The target was a thermonuclease family protein from Alphaproteobacteria, possibly a single domain of it: MILRLTVLLILTSNASLANDRVTVIDGDTIKYGTTRIRLKEIDAPELGQECKNKTTGFTFDCGEKSKKTLLQLMQSRSIRCKYDARDDKYGRKLGTCFAGELNLNAAMISKGWAVTPDGYPSQYRLLEYGAKEAGRGIWETIFIHPREWRKFKK

The starting design was a 63-residue minibinder: MLTEMEKAEKLYALIRLARRSEDKELIKALIEKIERLYPKMKEPEIREVVEPFLKKLKKKAKQ

Computed backbone of the complex, before any changes:
């Protein structure tokens, strides 16, 4: 008598309890309750900003992809941030945010869905270099630096 | 004492210089500097970025 072992896959749908108070606005901005938090020292493509894949030539909204990447990195983990003493001129906190042990600012750079600020030294320089060399995220595309793109949209 | 920013920029410069060099003794010296510095970085993903570069540089220094 051959015993067949049936592996029952139990798919549980957990409510997004860890992120109920957190909203992803775009690839470098989140909202916790009523507080807007800017992920400092990174610059993500703007919502509606287009990138062109170098291999396929396909154009897409890389701001939306960057936003989705940040949401995926957060998953169901608890979010905590370390803030600078000063808000920006728009009343946003400037911070480094974590999903569990994961530094979200660093991870957005290493995944290639944000870049370092143009023209200045950065603690994320080497992570950006690694992402660029590996062709991750926007580094596989033709894109305009988000700071420069913002200038053209004014 | 170096800040996180200064360590990151120095590591970047050291790796770039070693990758561009054909001088085996210079590459070995640069590897040594990189190996002493990168463990001092707070960001844990730095190791995942640096180790592949070190592997390639060590191979290059032996050729």

The site centred on a target helix bearing R125, L126, L127, Y129 and E133, with the P121–Q123 loop on one side and N103, A106 and S110 nearby. The binder laid its first and third helices against this surface, and E43 reached in from a loop. Every structure and binding outcome here came from a model, not from a measurement. Each mutant was compared with the parent, meaning the best design up to that point.

The first mutant carried E4K, and the predicted call was sharply reduced binding. Binder E4, in helix 1, had only grazed target Q123, yet with lysine there the model found no reliable placement for the binder. So faint a contact did not explain the loss.

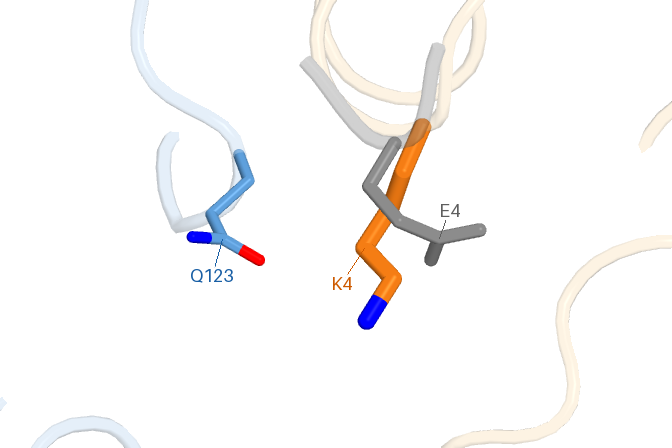
E4K beside target Q123, with the old side chain in gray, the new one in orange and target residues in blue. In every panel, a dashed line is a polar contact in that particular model; the text goes by what most predictions agree on, which may be fewer bonds.

With A13R, the complex was predicted to form about as readily. Neither alanine nor arginine at this helix 1 position held a steady contact with the target, and some packing shifted elsewhere to little net effect. The parent was kept.

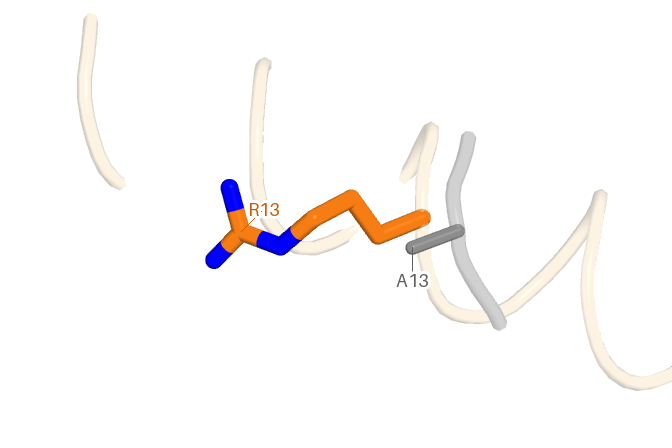
A13R, with no target residue near enough to draw.

With E45I, predicted binding went up. The glutamate, in helix 3, had hydrogen-bonded to target S110, whereas isoleucine packed against target A106, A107 and L127. Those side chains make a nonpolar patch, and covering it with hydrocarbon was probably worth more than the hydrogen bond. This mutant became the parent.

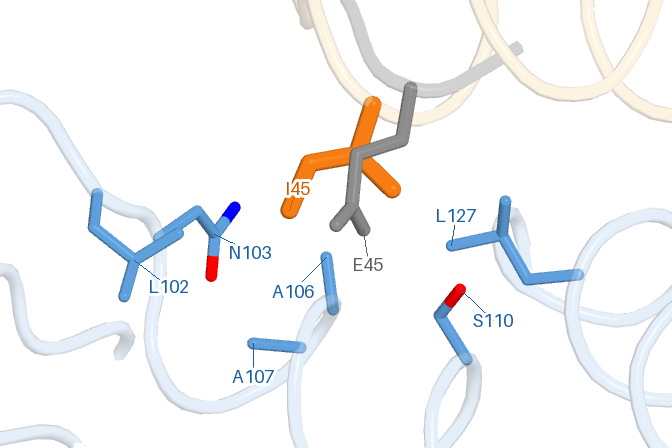
E45I among target N103, A106, A107, S110 and L127.

F53L was predicted to reduce binding sharply. The phenylalanine in helix 3 had lain across target L126, Y129 and G130, but leucine kept only Y129. Glycine leaves a bare stretch on a helix surface, and I suspect it took a broad ring to cover that and reach the neighbours.

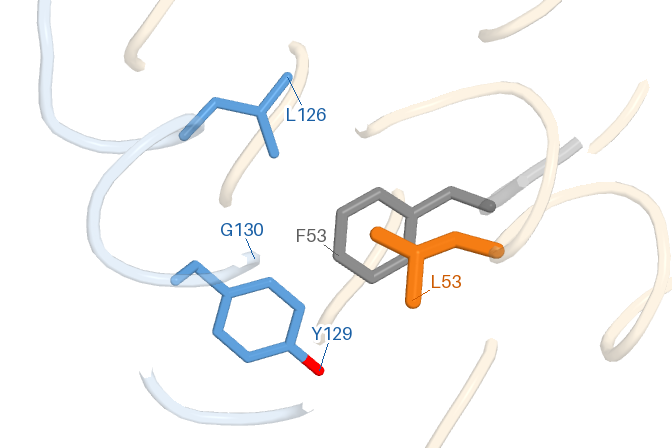
F53L against target L126, Y129 and G130.

Given M5S and V49Y together, the complex was expected to form less readily. Serine in helix 1 traded methionine's packing on target Q123 for a backbone hydrogen bond. Tyrosine in helix 3 kept valine's contacts with target L126 and L127, and both packed on G130 and bonded to its backbone. However, binder F53 lost target L126 and binder I45 lost target A107. The larger residue may have crowded them, though neither edit was tested alone.

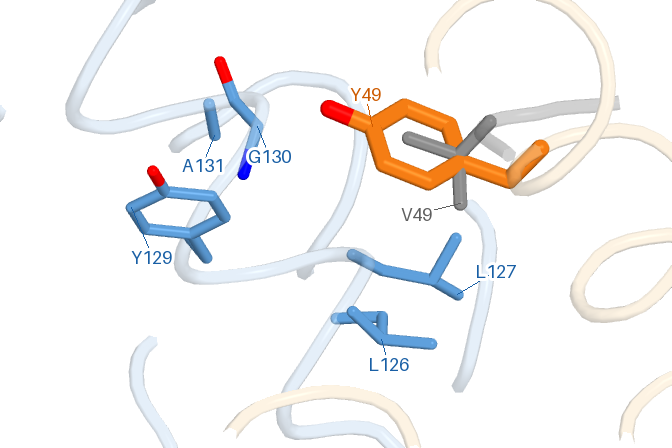
V49Y near target L126, L127, Y129 and G130.

With E9D and I45R, modelled binding fell steeply. Binder E9 had formed a salt bridge with target R125, and the shorter aspartate merely brushed S122. Arginine at 45 still packed on target A107 and L127, but gave up A106 and brought its positive charge close to target K111. Either the lost attraction or the new repulsion could have contributed.

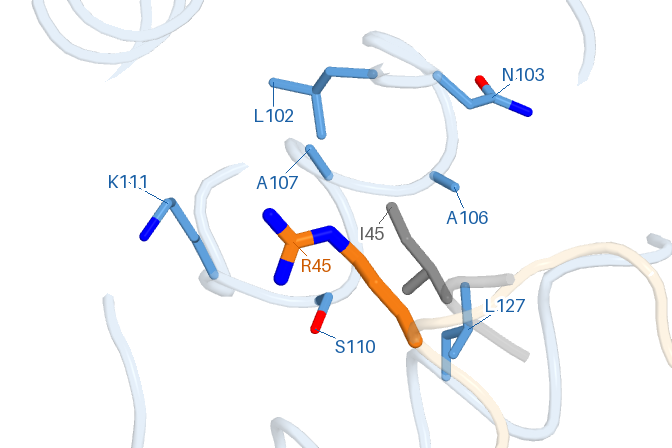
I45R near target A106, A107, K111 and L127.

For M5Y with L11M, both in helix 1, the prediction was much weaker binding. Methionine at 5 had rested on target P121, S122 and Q123, while leucine at 11 just reached target L126. The mutant had no trustworthy pose. A rigid ring might fit that loop less well than a flexible methionine, but the two edits could not be separated.

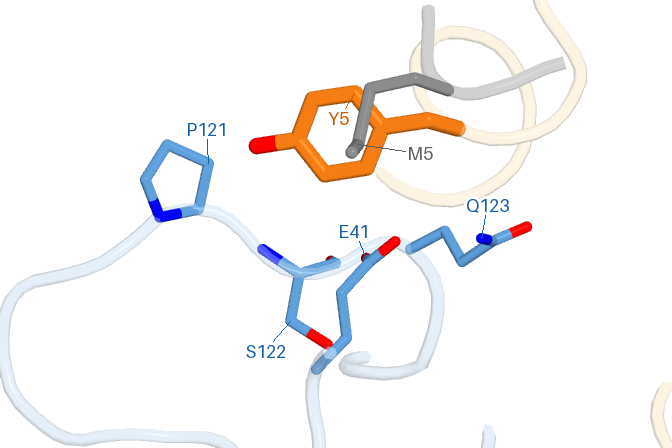
M5Y beside target E41, P121, S122 and Q123.

After Y12F, the complex was computed to form far less readily. This helix 1 tyrosine had packed against target R125, L126 and Y129, and removing just its hydroxyl left the model unsure of the binder's position. No hydrogen bond to the target had been seen from that hydroxyl, so the contacts left the result unexplained.

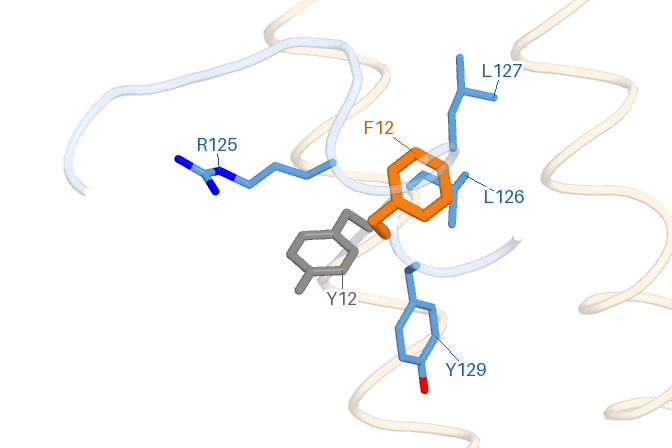
Y12F laid onto the parent's pose, with target R125, L126, L127 and Y129.

With F53D, predicted binding dropped a long way, and no convincing pose remained. Aspartate put a small, charged group where the ring had covered target L126, Y129 and G130. Taken with the leucine result, this suggested that the position needed a large nonpolar surface.

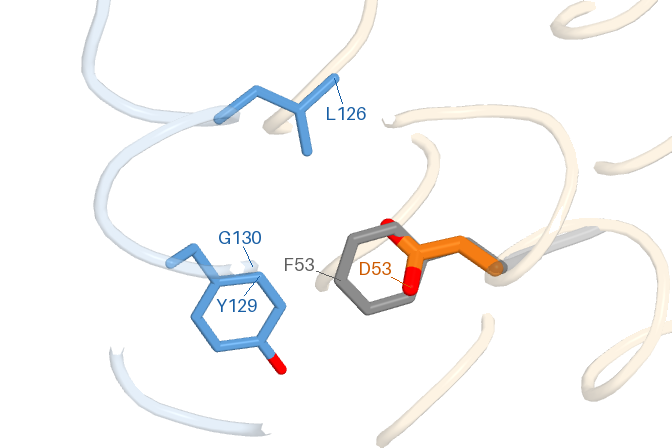
F53D laid onto the parent's pose, with target L126, Y129 and G130.

E43R drew a prediction of greatly reduced binding. The loop glutamate had hydrogen-bonded to target N103 and packed against it, and the arginine mutant could not be placed with confidence. Arginine is longer, oppositely charged and a donor where glutamate is an acceptor, so it probably could not stand in at this contact.

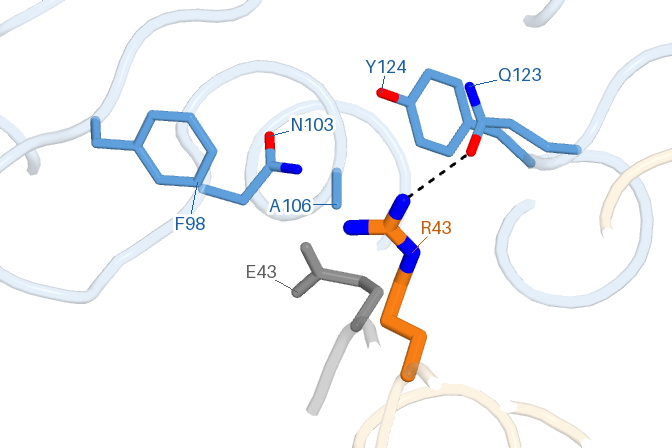
E43R near target N103, A106, Q123 and Y124.

With A8I, E43D and I46E combined, the complex was expected to form much less readily, and its pose was uncertain. In the parent, binder A8 had packed on target Q123, E43 had held target N103, and I46 had packed on target L127. The edits added bulk, shortened a hydrogen-bonding side chain and set a charge against a leucine, respectively. Any of them might have been responsible.

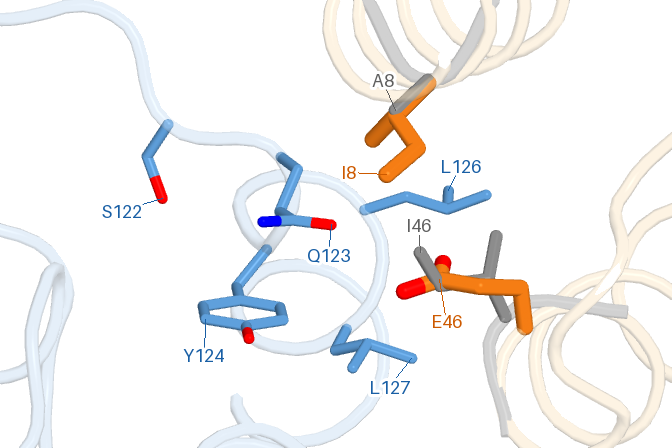
I46E and A8I laid onto the parent's pose, with target Q123, Y124, L126 and L127.

With P52R, modelled binding rose sharply. The proline had made no steady target contact, and the arginine merely sat near target R136, a like charge, so the contacts did not account for the gain. My inference is that removing a proline from within helix 3 restored backbone hydrogen bonding and steadied the helix just before F53. The edit was carried forward.

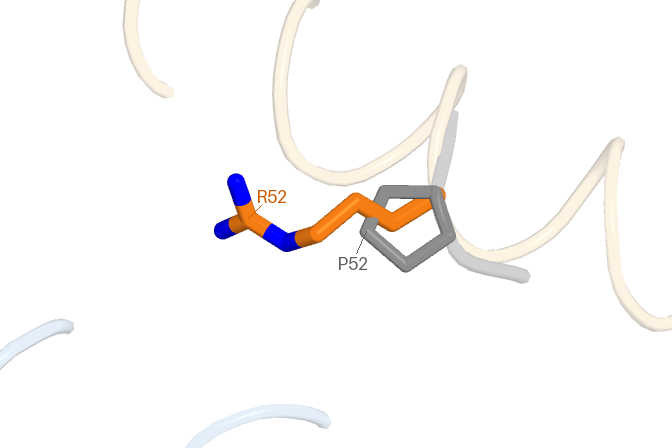
P52R, with no target residue within drawing range.

R16K, E43N and Q63S together were predicted to weaken binding greatly. Lysine at 16 packed on target Y129 as arginine had, and the binder's terminal residue made no steady contact in either form. Asparagine at 43 lost the hydrogen bond to target N103 and only skimmed N103, A106 and Y124. That made it the likeliest cause, in keeping with the other mutants at 43, though it was not isolated.

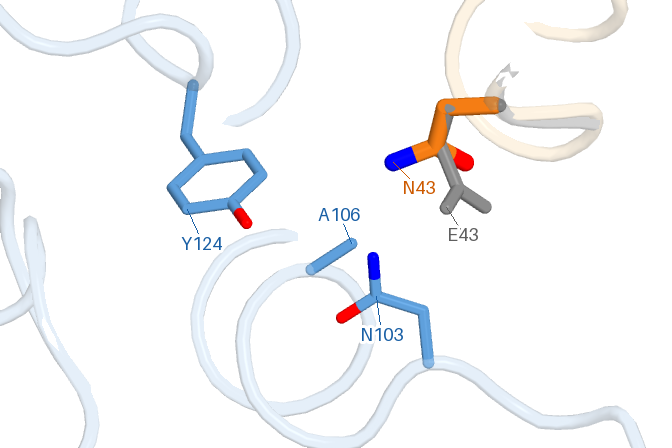
E43N near target N103, A106 and Y124.

With E4H, the complex was computed to form far less readily. Histidine made a hydrogen bond to target Q123, which the glutamate had hardly reached, so the contacts again offered no explanation. Since lysine had also fared badly, the negative charge may have mattered, perhaps by stabilising the start of helix 1.

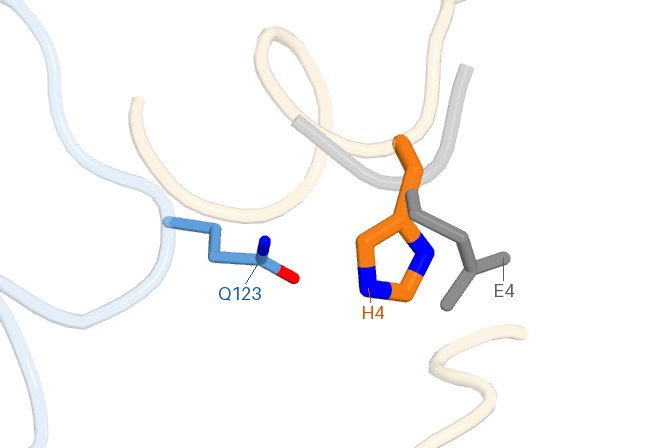
E4H beside target Q123.

With K10G and V49E, predicted binding increased. Position 10, in helix 1, had no steady target contact before or after. Glutamate at 49 gave up valine's packing on target L126, kept L127, added G130 and formed a salt bridge with target R136, while binder R19 lost its hydrogen bond to target Y129. The salt bridge was a plausible source of the gain, especially with binder R52 near the same arginine, but the credit belonged to the pair. Both edits entered the parent.

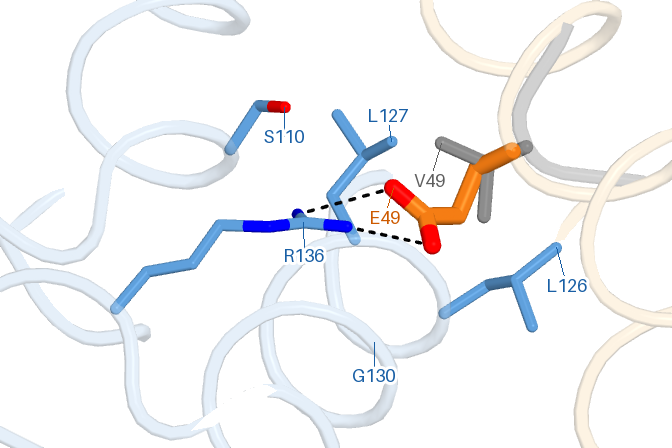
V49E near target L126, L127, G130 and R136.

For E9L, R19N and V50S, the predicted call was enhanced binding. Asparagine at 19, in helix 1, replaced a salt bridge to target E133 with hydrogen bonds to both E133 and Y129, and also packed on Y129. An amide can both donate and accept, which may have suited these partners. Binder residue 9, by now barely in contact, stayed marginal as leucine, and residue 50 only brushed target L126 in either form. Binder L11 gained packing on target L126. All three edits were kept, their separate shares unknown.

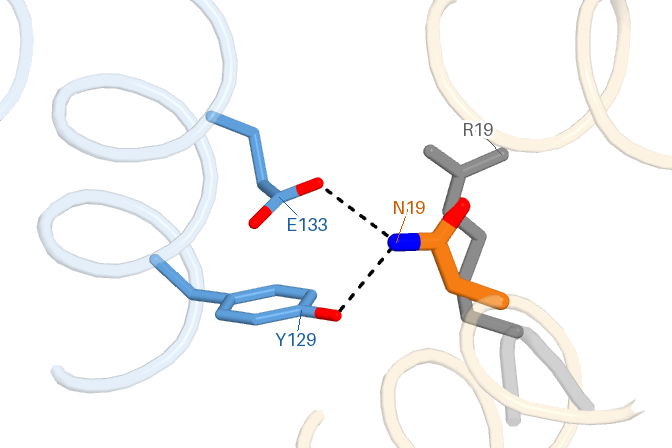
R19N with target Y129 and E133.

With A8Y, L9N and I45L, predicted binding stayed about level. Tyrosine at 8 packed on target Q123 as alanine had, asparagine at 9 gained a hydrogen bond to the backbone of target S122, and leucine at 45 covered the same target A106, A107 and L127 as isoleucine. Binder E43 lost some packing, so gains and losses may have cancelled. The parent stood.

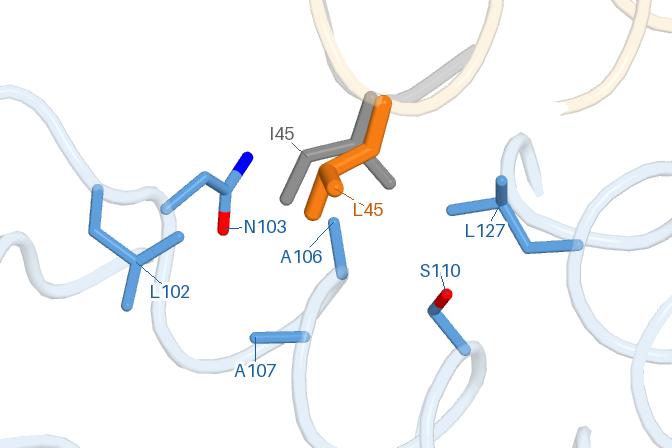
I45L among target N103, A106, A107, S110 and L127.

The best design overall carried E9L, K10G, R19N, E45I, V49E, V50S and P52R. It had a confidently modelled interface and was predicted to bind far better than the start: MLTEMEKALGLYALIRLANRSEDKELIKALIEKIERLYPKMKEPIIREESERFLKKLKKKAKQ

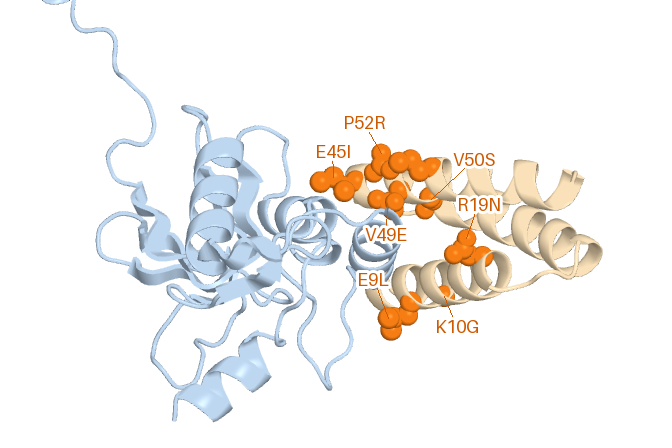
The final complex, with the target in pale blue, the binder in pale orange and side chains that differ from the start as orange spheres.

For this target, the predictions favored nonpolar cover over L126, L127 and Y129. That meant tyrosine at binder position 12 and phenylalanine at 53, supported by L11, I15, R16 and I46, with M5 on the target's P121–Q123 loop. Position 45 did best with a branched aliphatic residue against target A106, A107 and L127. Around this core, they favored glutamate at 43 for target N103 and, on the weaker evidence of combined edits, glutamate at 49 for target R136 and asparagine at 19 for target Y129 and E133. Binder K56 also paired with target E133 in the final model.

The predictions argued against proline at binder position 52, a smaller or charged residue at 53, phenylalanine at 12, and replacing the glutamates at 4 and 43. More tentatively, they disfavored a positive charge at 45, close to target K111.